Engineer: The target is an ABM domain-containing protein: MSDIAPATLPEPPYYVVVFSALITKGCEDYDERAAHMLELAFEQPGFLGIDSALSGSGLGITVSYWRDDASIRAWRDQAEHAVTRAEGRERWYEKFVVHVARVERSYSYTRPARS
The starting design is an 82-residue minibinder: DDEEFLERFYRMFLRYMYKFIFKALDKLIKATDDPEILARLRQTKKELKEVKDEKGDKDALAYALLQTLFNKAVQIKQEIDQ

Backbone model:
């Protein structure tokens, strides 16, 4: 039986990319786009993990974690090289925002087993 | 509607990511001879096989489980690359 868990990360500092997007409903290839972006990230040595959720409204939030800024740039360069720029974005998204931040502190909690 | 959009996304996305994670785990198994790491990889692969049987409301559960297993594969890859 598998346990669901958020990404487990090293002690800060590290980097985070927060991608908040309203995905176009009826878009036929967003599933393929999303998978391809994760495959590219997996291959980057500085990629640390991901937490993502998508709602039925089409609002999706993806948080990816990275060792350094150089790894983020390498990943984004690969992604943009693989996609026709304006057409790709207009096909998948109504709107989106990207935040790139350095994480200075983190805190975690895991509920203990019952005694 | 909203439920239909999520259902279509999950169905197709889960197929792509299931295959990718499976291939990634097999590649990592070939890349190490550490018994502890191999045991973790094989356990992760077993858990991945169990996810494939989910349906319906289970698609959201399968998505969360695949994400968890993807992150496990990322962690183990980092340990091998060290």
């Amino acid at each position: 039986m598998s346990d669901i868990a958020p990404a487990t990360l090293p002690e800060p500092p590290y980097y985070v990319v927060v991608f908040s997007a309203l995905i176009t409903k009826g878009c036929e290839d967003y599933d393929e786009r999303a998978a391809h972006m994760l495959e590219l990230a997996f291959e980057q040595p500085g990629f640390l993990g991901i937490d993502s959720a998508l709602s039925g409204s089409g609002l999706g939030i993806t948080v990816s974690y990275w060792r350094d800024d150089a790894s983020i740039r390498a990943w984004r360069d690969q992604a943009e090289h693989a996609v026709t720029r304006a057409e790709g974005r207009e096909r998948w998204y109504e709107k989106f925002v990207v935040h790139v931040a350095r994480v200075e502190r983190s805190y975690s909690y895991t509920r203990p087993a019952r005694s | 509607d909203d439920e239909e959009f999520l259902e279509r996304f999950y169905r197709m996305f889960l197929r792509y990511m299931y295959k990718f994670i499976f291939k990634a785990l097999d590649k990592l198994i070939k890349a190490t001879d550490d018994p502890e790491i191999l045991a973790r990889l094989r356990q992760t692969k077993k858990e991945l096989k169990e996810v494939k049987d989910e349906k319906g409301d289970k698609d959201a559960l399968a998505y969360a489980l695949l994400q968890t297993l993807f992150n496990k594969a990322v962690q183990i890859k980092q340990e091998i690359d060290q």
Where do they meet?

Analyst: Binder helices 1 and 3 cover a target helix running from Tyr30 to Glu43, the strand around Ile50 to Leu54, and the N-terminal tail. Every structure and outcome here is a computed prediction, with nothing measured in a lab.

Engineer: The first step is Met12Lys with Leu65Ile. Met12 touches target Asp31, and Leu65 touches target Ser2 and Ile4. What happens?

Analyst: Predicted binding is unchanged, so the start remains the running best. Ile65 keeps only Ile4. Lys12 rests against Asp31 without a salt bridge, so its charge may add little.

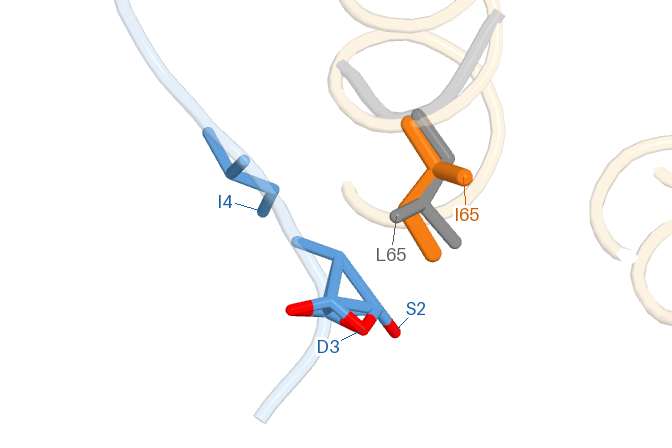
Leu65Ile beside target Ser2, Asp3 and Ile4, with the old side chain gray, the new one orange and target residues blue. Dashes in these pictures mark polar contacts in a single prediction; some don't hold up in repeat predictions, and the text doesn't count them.

Engineer: What about Leu14Asn with Asn71Val? Leu14 has no steady target contact, while Asn71 touches target Ala7 and hydrogen-bonds to the Ile50 backbone.

Analyst: The pair outperforms the start in silico and becomes the running best. Val71 gives up the hydrogen bond and lies against target Ala7 and Gly49, while binder Gln75 gains a bond to the target's Thr8 backbone. Asn14 stays off the interface. The new contacts may help, but neither edit can be credited alone.

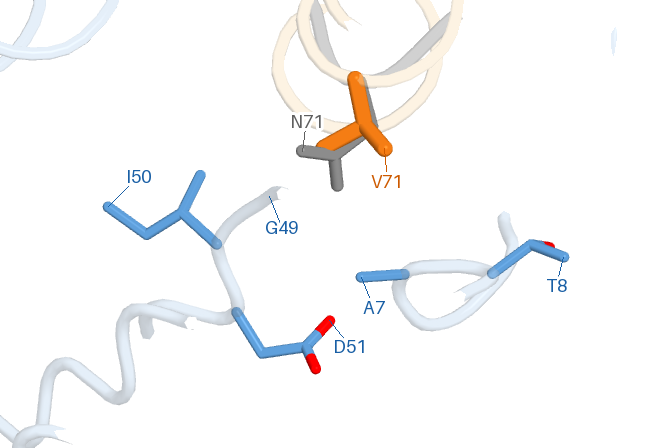
Asn71Val near target Ala7, Thr8, Gly49 and Ile50.

Engineer: Next come Leu69Ser and Gln78Phe. Leu69 touches target Ser2, and Gln78 hydrogen-bonds to the backbone of target Phe47.

Analyst: Predicted affinity is lower, and both edits are dropped. Ser69 loses its contact. Phe78 meets target Leu48 and Arg67, but its ring cannot replace the amide's hydrogen bond. Either loss could matter.

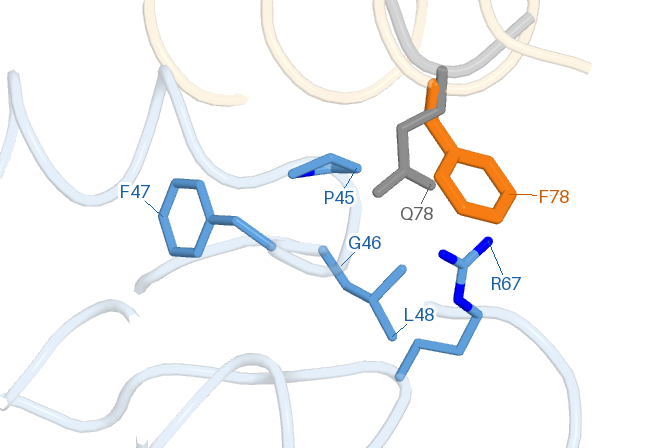
Gln78Phe near target Pro45, Phe47, Leu48 and Arg67.

Engineer: And Leu65Ile with Gln67Glu? Leu65 now touches target Asp3 and Ile4. Binder Gln67 lies against target Asp51 and Ser52, bonding to the latter's backbone.

Analyst: This scores level with the running best, which stays. Ile65 touches only Ile4. Glu67 keeps the backbone bond, adds another bond to Ser52 and reaches target Ile50, but repulsion from Asp51 may offset those gains.

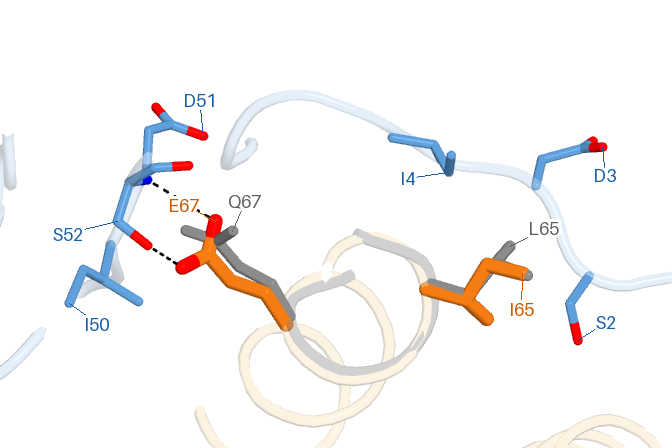
Gln67Glu and Leu65Ile with target Ser2 to Ile4 and Ile50 to Ser52.

Engineer: How do Asp1Ser and Met12Arg fare? Asp1 has no steady partner, and Met12 sits against target Asp31.

Analyst: Predicted binding is improved, and both edits join the running best. Ser1 makes no steady contact, while Arg12 forms salt bridges with target Asp31 and Glu32. Its broad guanidinium group plausibly spans this acidic pair as lysine does not, though Asp1Ser may contribute too.

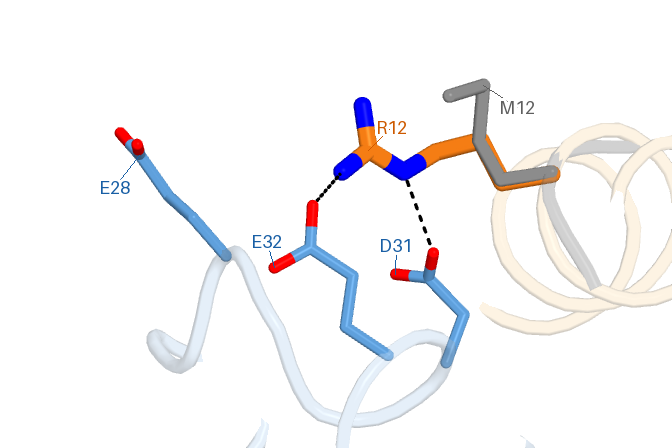
Met12Arg beside target Glu28, Asp31 and Glu32.

Engineer: Take Phe9Met with Gln78Leu. Phe9 sits among target Tyr30, Asp31, Ala34 and Leu54. Gln78 now bonds to target Arg67 and the Pro45 and Phe47 backbones.

Analyst: That variant underperforms in silico and is set aside. Met9 touches target Ile23, Tyr30 and Leu54 but leaves Asp31 and Ala34. Leu78 trades the hydrogen bonds for contact with target Leu48. Losing the ring, the amide or both is the likely cost.

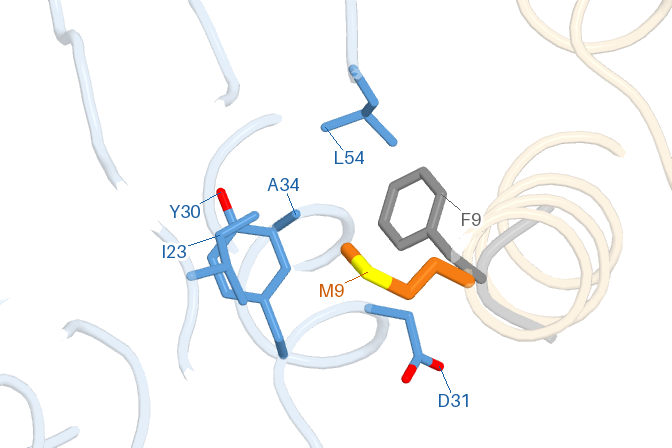
Phe9Met among target Ile23, Tyr30, Asp31, Ala34 and Leu54.

Engineer: What of Phe13Val with Lys77Glu? Phe13 covers target Ala34, Ala35 and Leu38, and Lys77 leans on target Phe42.

Analyst: Predicted affinity is much lower, so neither is kept. Val13 only grazes target Asp31, Ala34 and Ala35, and is probably too short to reach Leu38. Glu77 still touches Phe42, but adds negative charge near an acidic helix. Binder Arg12 also loses its bridge to target Glu32.

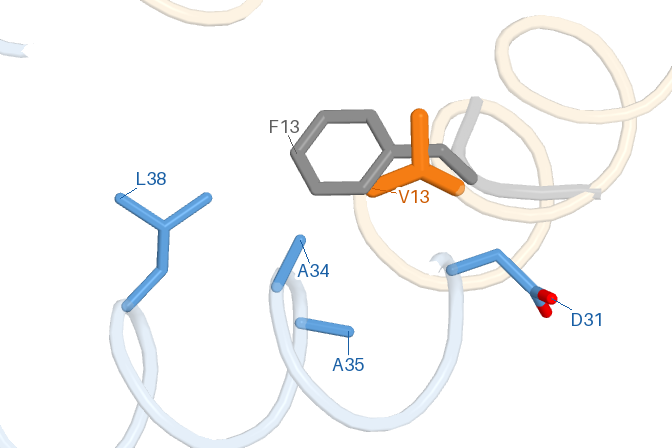
Phe13Val facing target Asp31, Ala34, Ala35 and Leu38.

Engineer: Now Phe9Met comes with Ala64Ser. Phe9 lies between the target's helix and Leu54, and Ala64 touches target Ile4.

Analyst: It scores below the running best and is discarded. Ser64 keeps Ile4, but Met9 holds only target Tyr30, and binder Phe5 again loses Leu54. Both Met9 variants decline, which points toward the missing ring without isolating it.

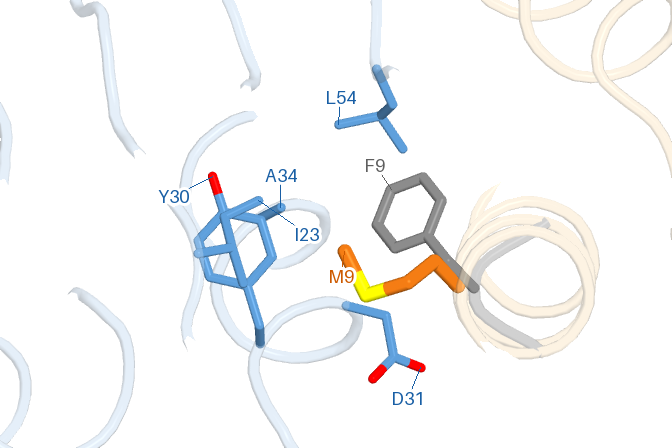
Phe9Met with target Ile23, Tyr30, Asp31, Ala34 and Leu54.

Engineer: Consider Phe5Trp with Phe9Asp. Phe5 touches target Ile23, Lys25 and Leu54, sharing that leucine with Phe9.

Analyst: Predicted binding is reduced, and the running best stands. Trp5 merely brushes target Gly26, Asp9 hardly reaches target Asp31, and binder Leu6 loses target Leu54 and Ser55. A carboxylate probably suits this hydrophobic, acid-edged patch poorly, and tryptophan may be too bulky.

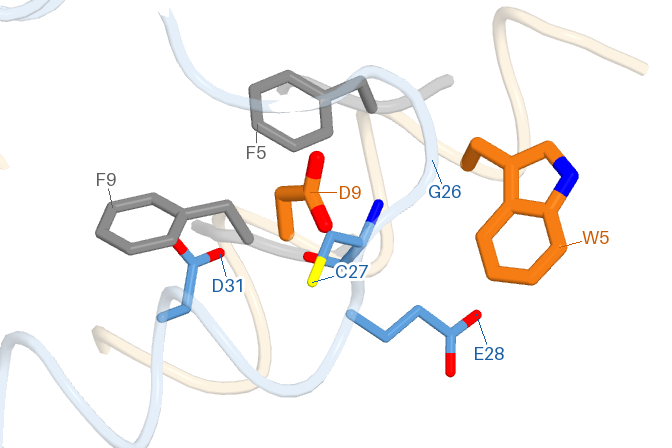
Phe5Trp and Phe9Asp, with the old binder laid onto the new pose, near target Gly26, Cys27, Glu28 and Asp31.

Engineer: And Phe9Leu with Ala64Thr? Phe9 spans target Tyr30, Asp31, Ala34 and Leu54, while Ala64 meets target Ile4.

Analyst: This scores far below the running best and is dropped. Leu9 retains only Tyr30, suggesting that hydrophobicity alone cannot replace a broad ring. Thr64 still meets Ile4. The contacts resemble those of Phe9Met with Ala64Ser and don't explain the larger fall.

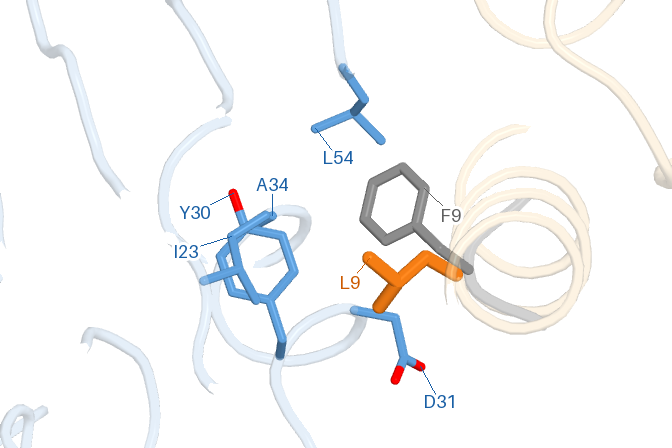
Phe9Leu among target Ile23, Tyr30, Asp31, Ala34 and Leu54.

Engineer: The next step pairs Tyr63Phe with Gln75Leu. Tyr63 touches and hydrogen-bonds to target Ser52, and Gln75 bonds to the target's Thr8 backbone.

Analyst: Predicted affinity is about the same, so nothing carries forward. Phe63 stays against Ser52, and Leu75 skims target Thr8 and Leu48. Both hydrogen bonds vanish, which suggests neither is essential.

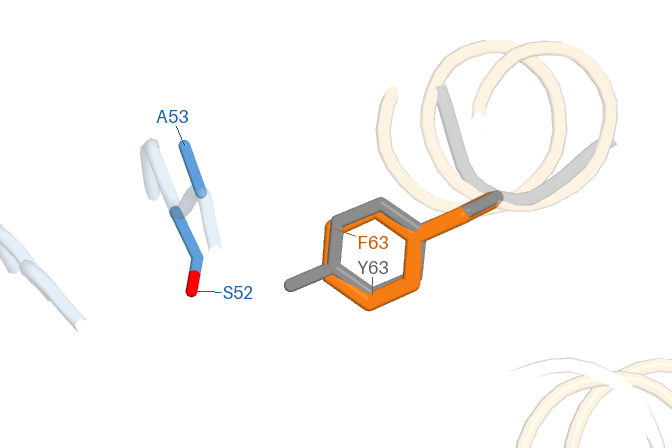
Tyr63Phe beside target Ser52 and Ala53.

Engineer: What about Tyr16Arg with Val71Asn? Tyr16 touches target Ala35 and hydrogen-bonds to Glu39. Val71 lies against target Ala7 and Gly49.

Analyst: Predicted affinity is higher, making this the running best. Arg16 keeps Ala35 and forms a salt bridge with Glu39. Asn71 regains its bond to the target's Ile50 backbone, while binder Gln75 loses its bond to Thr8. Charge pairing is a plausible reason, but the edits aren't separated, and the better residue at 71 remains unsettled.

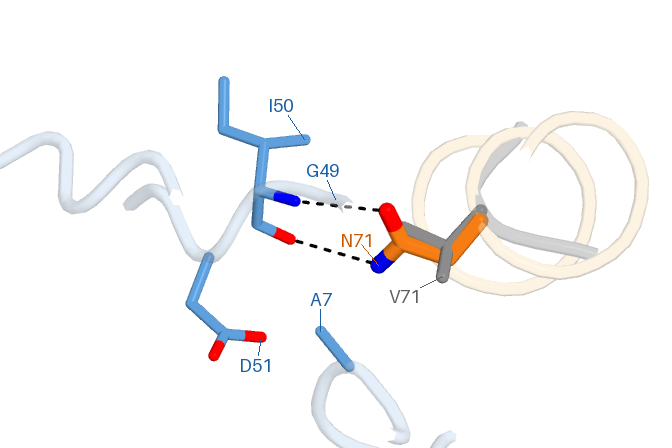
Val71Asn near target Ala7, Gly49, Ile50 and Asp51.

Engineer: How about Arg42Lys with Thr68Ser? Binder Arg42, on helix 2, has no steady target contact. Thr68 touches target Ile4 and Ala5 and bonds to the Ala5 backbone.

Analyst: Predicted binding is unchanged, and neither is adopted. Lys42 stays off the interface. Ser68 loses the packing but bonds to the backbones of target Asp3 and Ala5, so the hydroxyl may be enough.

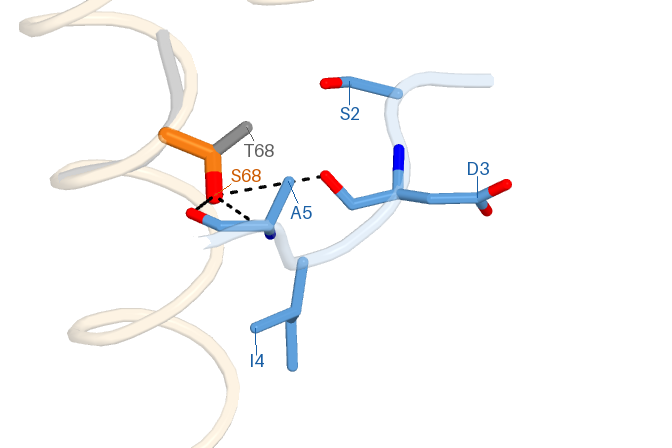
Thr68Ser beside target Ser2, Asp3, Ile4 and Ala5.

Engineer: Then Asp2Gln with Leu65Val? Binder Asp2 forms a salt bridge with target Lys25 and touches Gly56. Leu65 touches target Ile4.

Analyst: The variant roughly ties in silico, leaving the running best in place. Gln2 swaps the salt bridge for a bond to the Gly56 backbone, and Val65 touches target Asp3 and Ile4. These contacts may compensate for those lost.

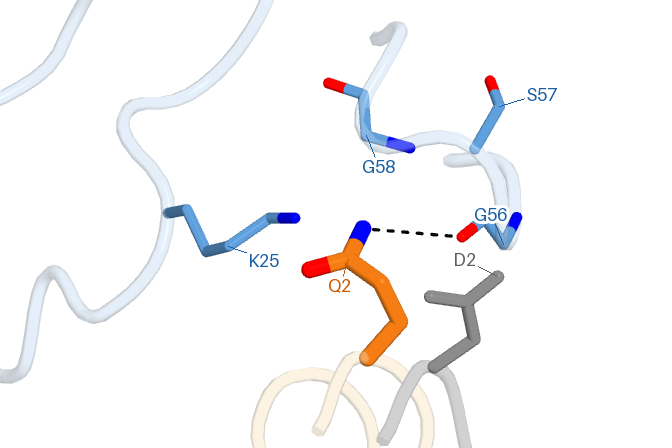
Asp2Gln near target Lys25, Gly56, Ser57 and Gly58.

Engineer: What happens with Phe13Val and Val74Ile? Phe13 covers target Ala34, Ala35 and Leu38, and Val74 sits against target Phe42, Phe47 and Leu48.

Analyst: Predicted binding is reduced, so both are left behind. Ile74 keeps the same partners, whereas Val13 holds only Ala35. As in the other Val13 variant, the smaller side chain is the likelier cause.

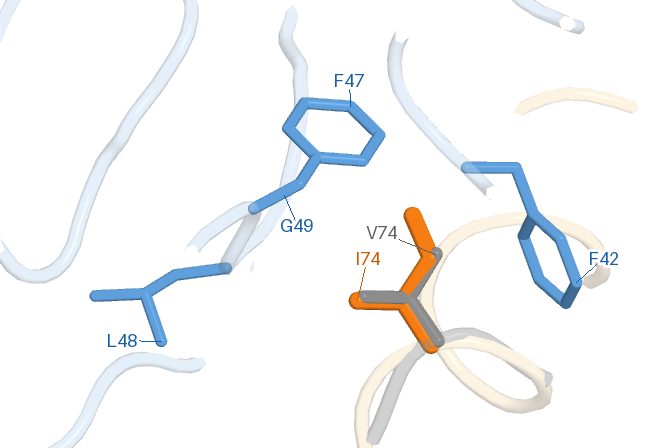
Val74Ile against target Phe42, Phe47 and Leu48.

Engineer: And Thr68Ser with Ala73Met? Thr68 touches target Ile4 and Ala5, bonding to the latter's backbone, and Ala73 touches target Phe42.

Analyst: It scores about even with the running best, which is retained. Ser68 keeps the backbone bond and Met73 still meets Phe42, so both edits seem to preserve the main role of their positions.

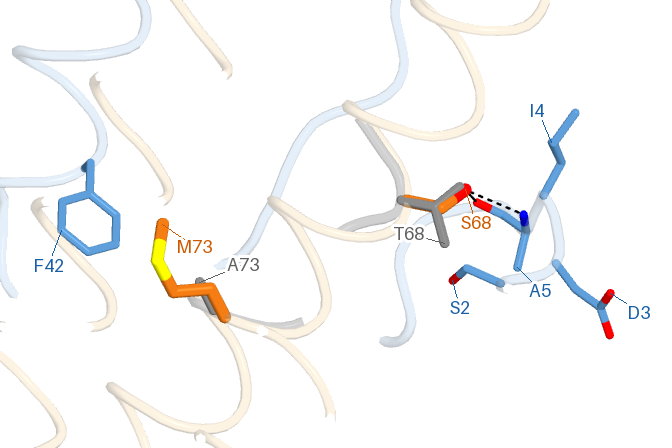
Thr68Ser and Ala73Met with target Ser2 to Ala5 and Phe42.

Engineer: Which design is best overall?

Analyst: The one carrying Asp1Ser, Met12Arg, Leu14Asn and Tyr16Arg, with position 71 back at asparagine. Its predicted binding is greatly improved over the start, and its interface is modelled with confidence. Its sequence is: SDEEFLERFYRRFNRRMYKFIFKALDKLIKATDDPEILARLRQTKKELKEVKDEKGDKDALAYALLQTLFNKAVQIKQEIDQ

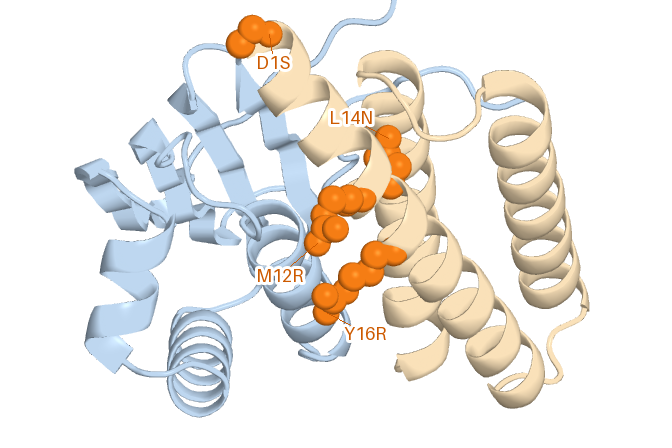
The final complex, with the target pale blue, the binder pale orange and side chains that differ from the start as orange spheres.

Engineer: What does this target want from a binder?

Analyst: The predictions favor phenylalanines at binder positions 9 and 13, covering target Tyr30, Ala34, Leu38 and Leu54, with Phe5 alongside. They favor arginines at 12 and 16, facing target Asp31, Glu32 and Glu39. On helix 3, the best design sets hydrophobic Phe70, never varied, and Val74 against target Phe42 and Phe47, while binder Gln67, Thr68, Asn71 and Gln78 hydrogen-bond to the target's backbone. Positions 2, 63, 65, 67, 68, 73 and 75 appear to tolerate the edits tried.

Because the edits come in pairs, each single-position lesson is an inference. With that caution, the predictions argue against smaller or nonaromatic side chains at 9 and 13, an acid at 9, and hydrophobic replacements for Gln78.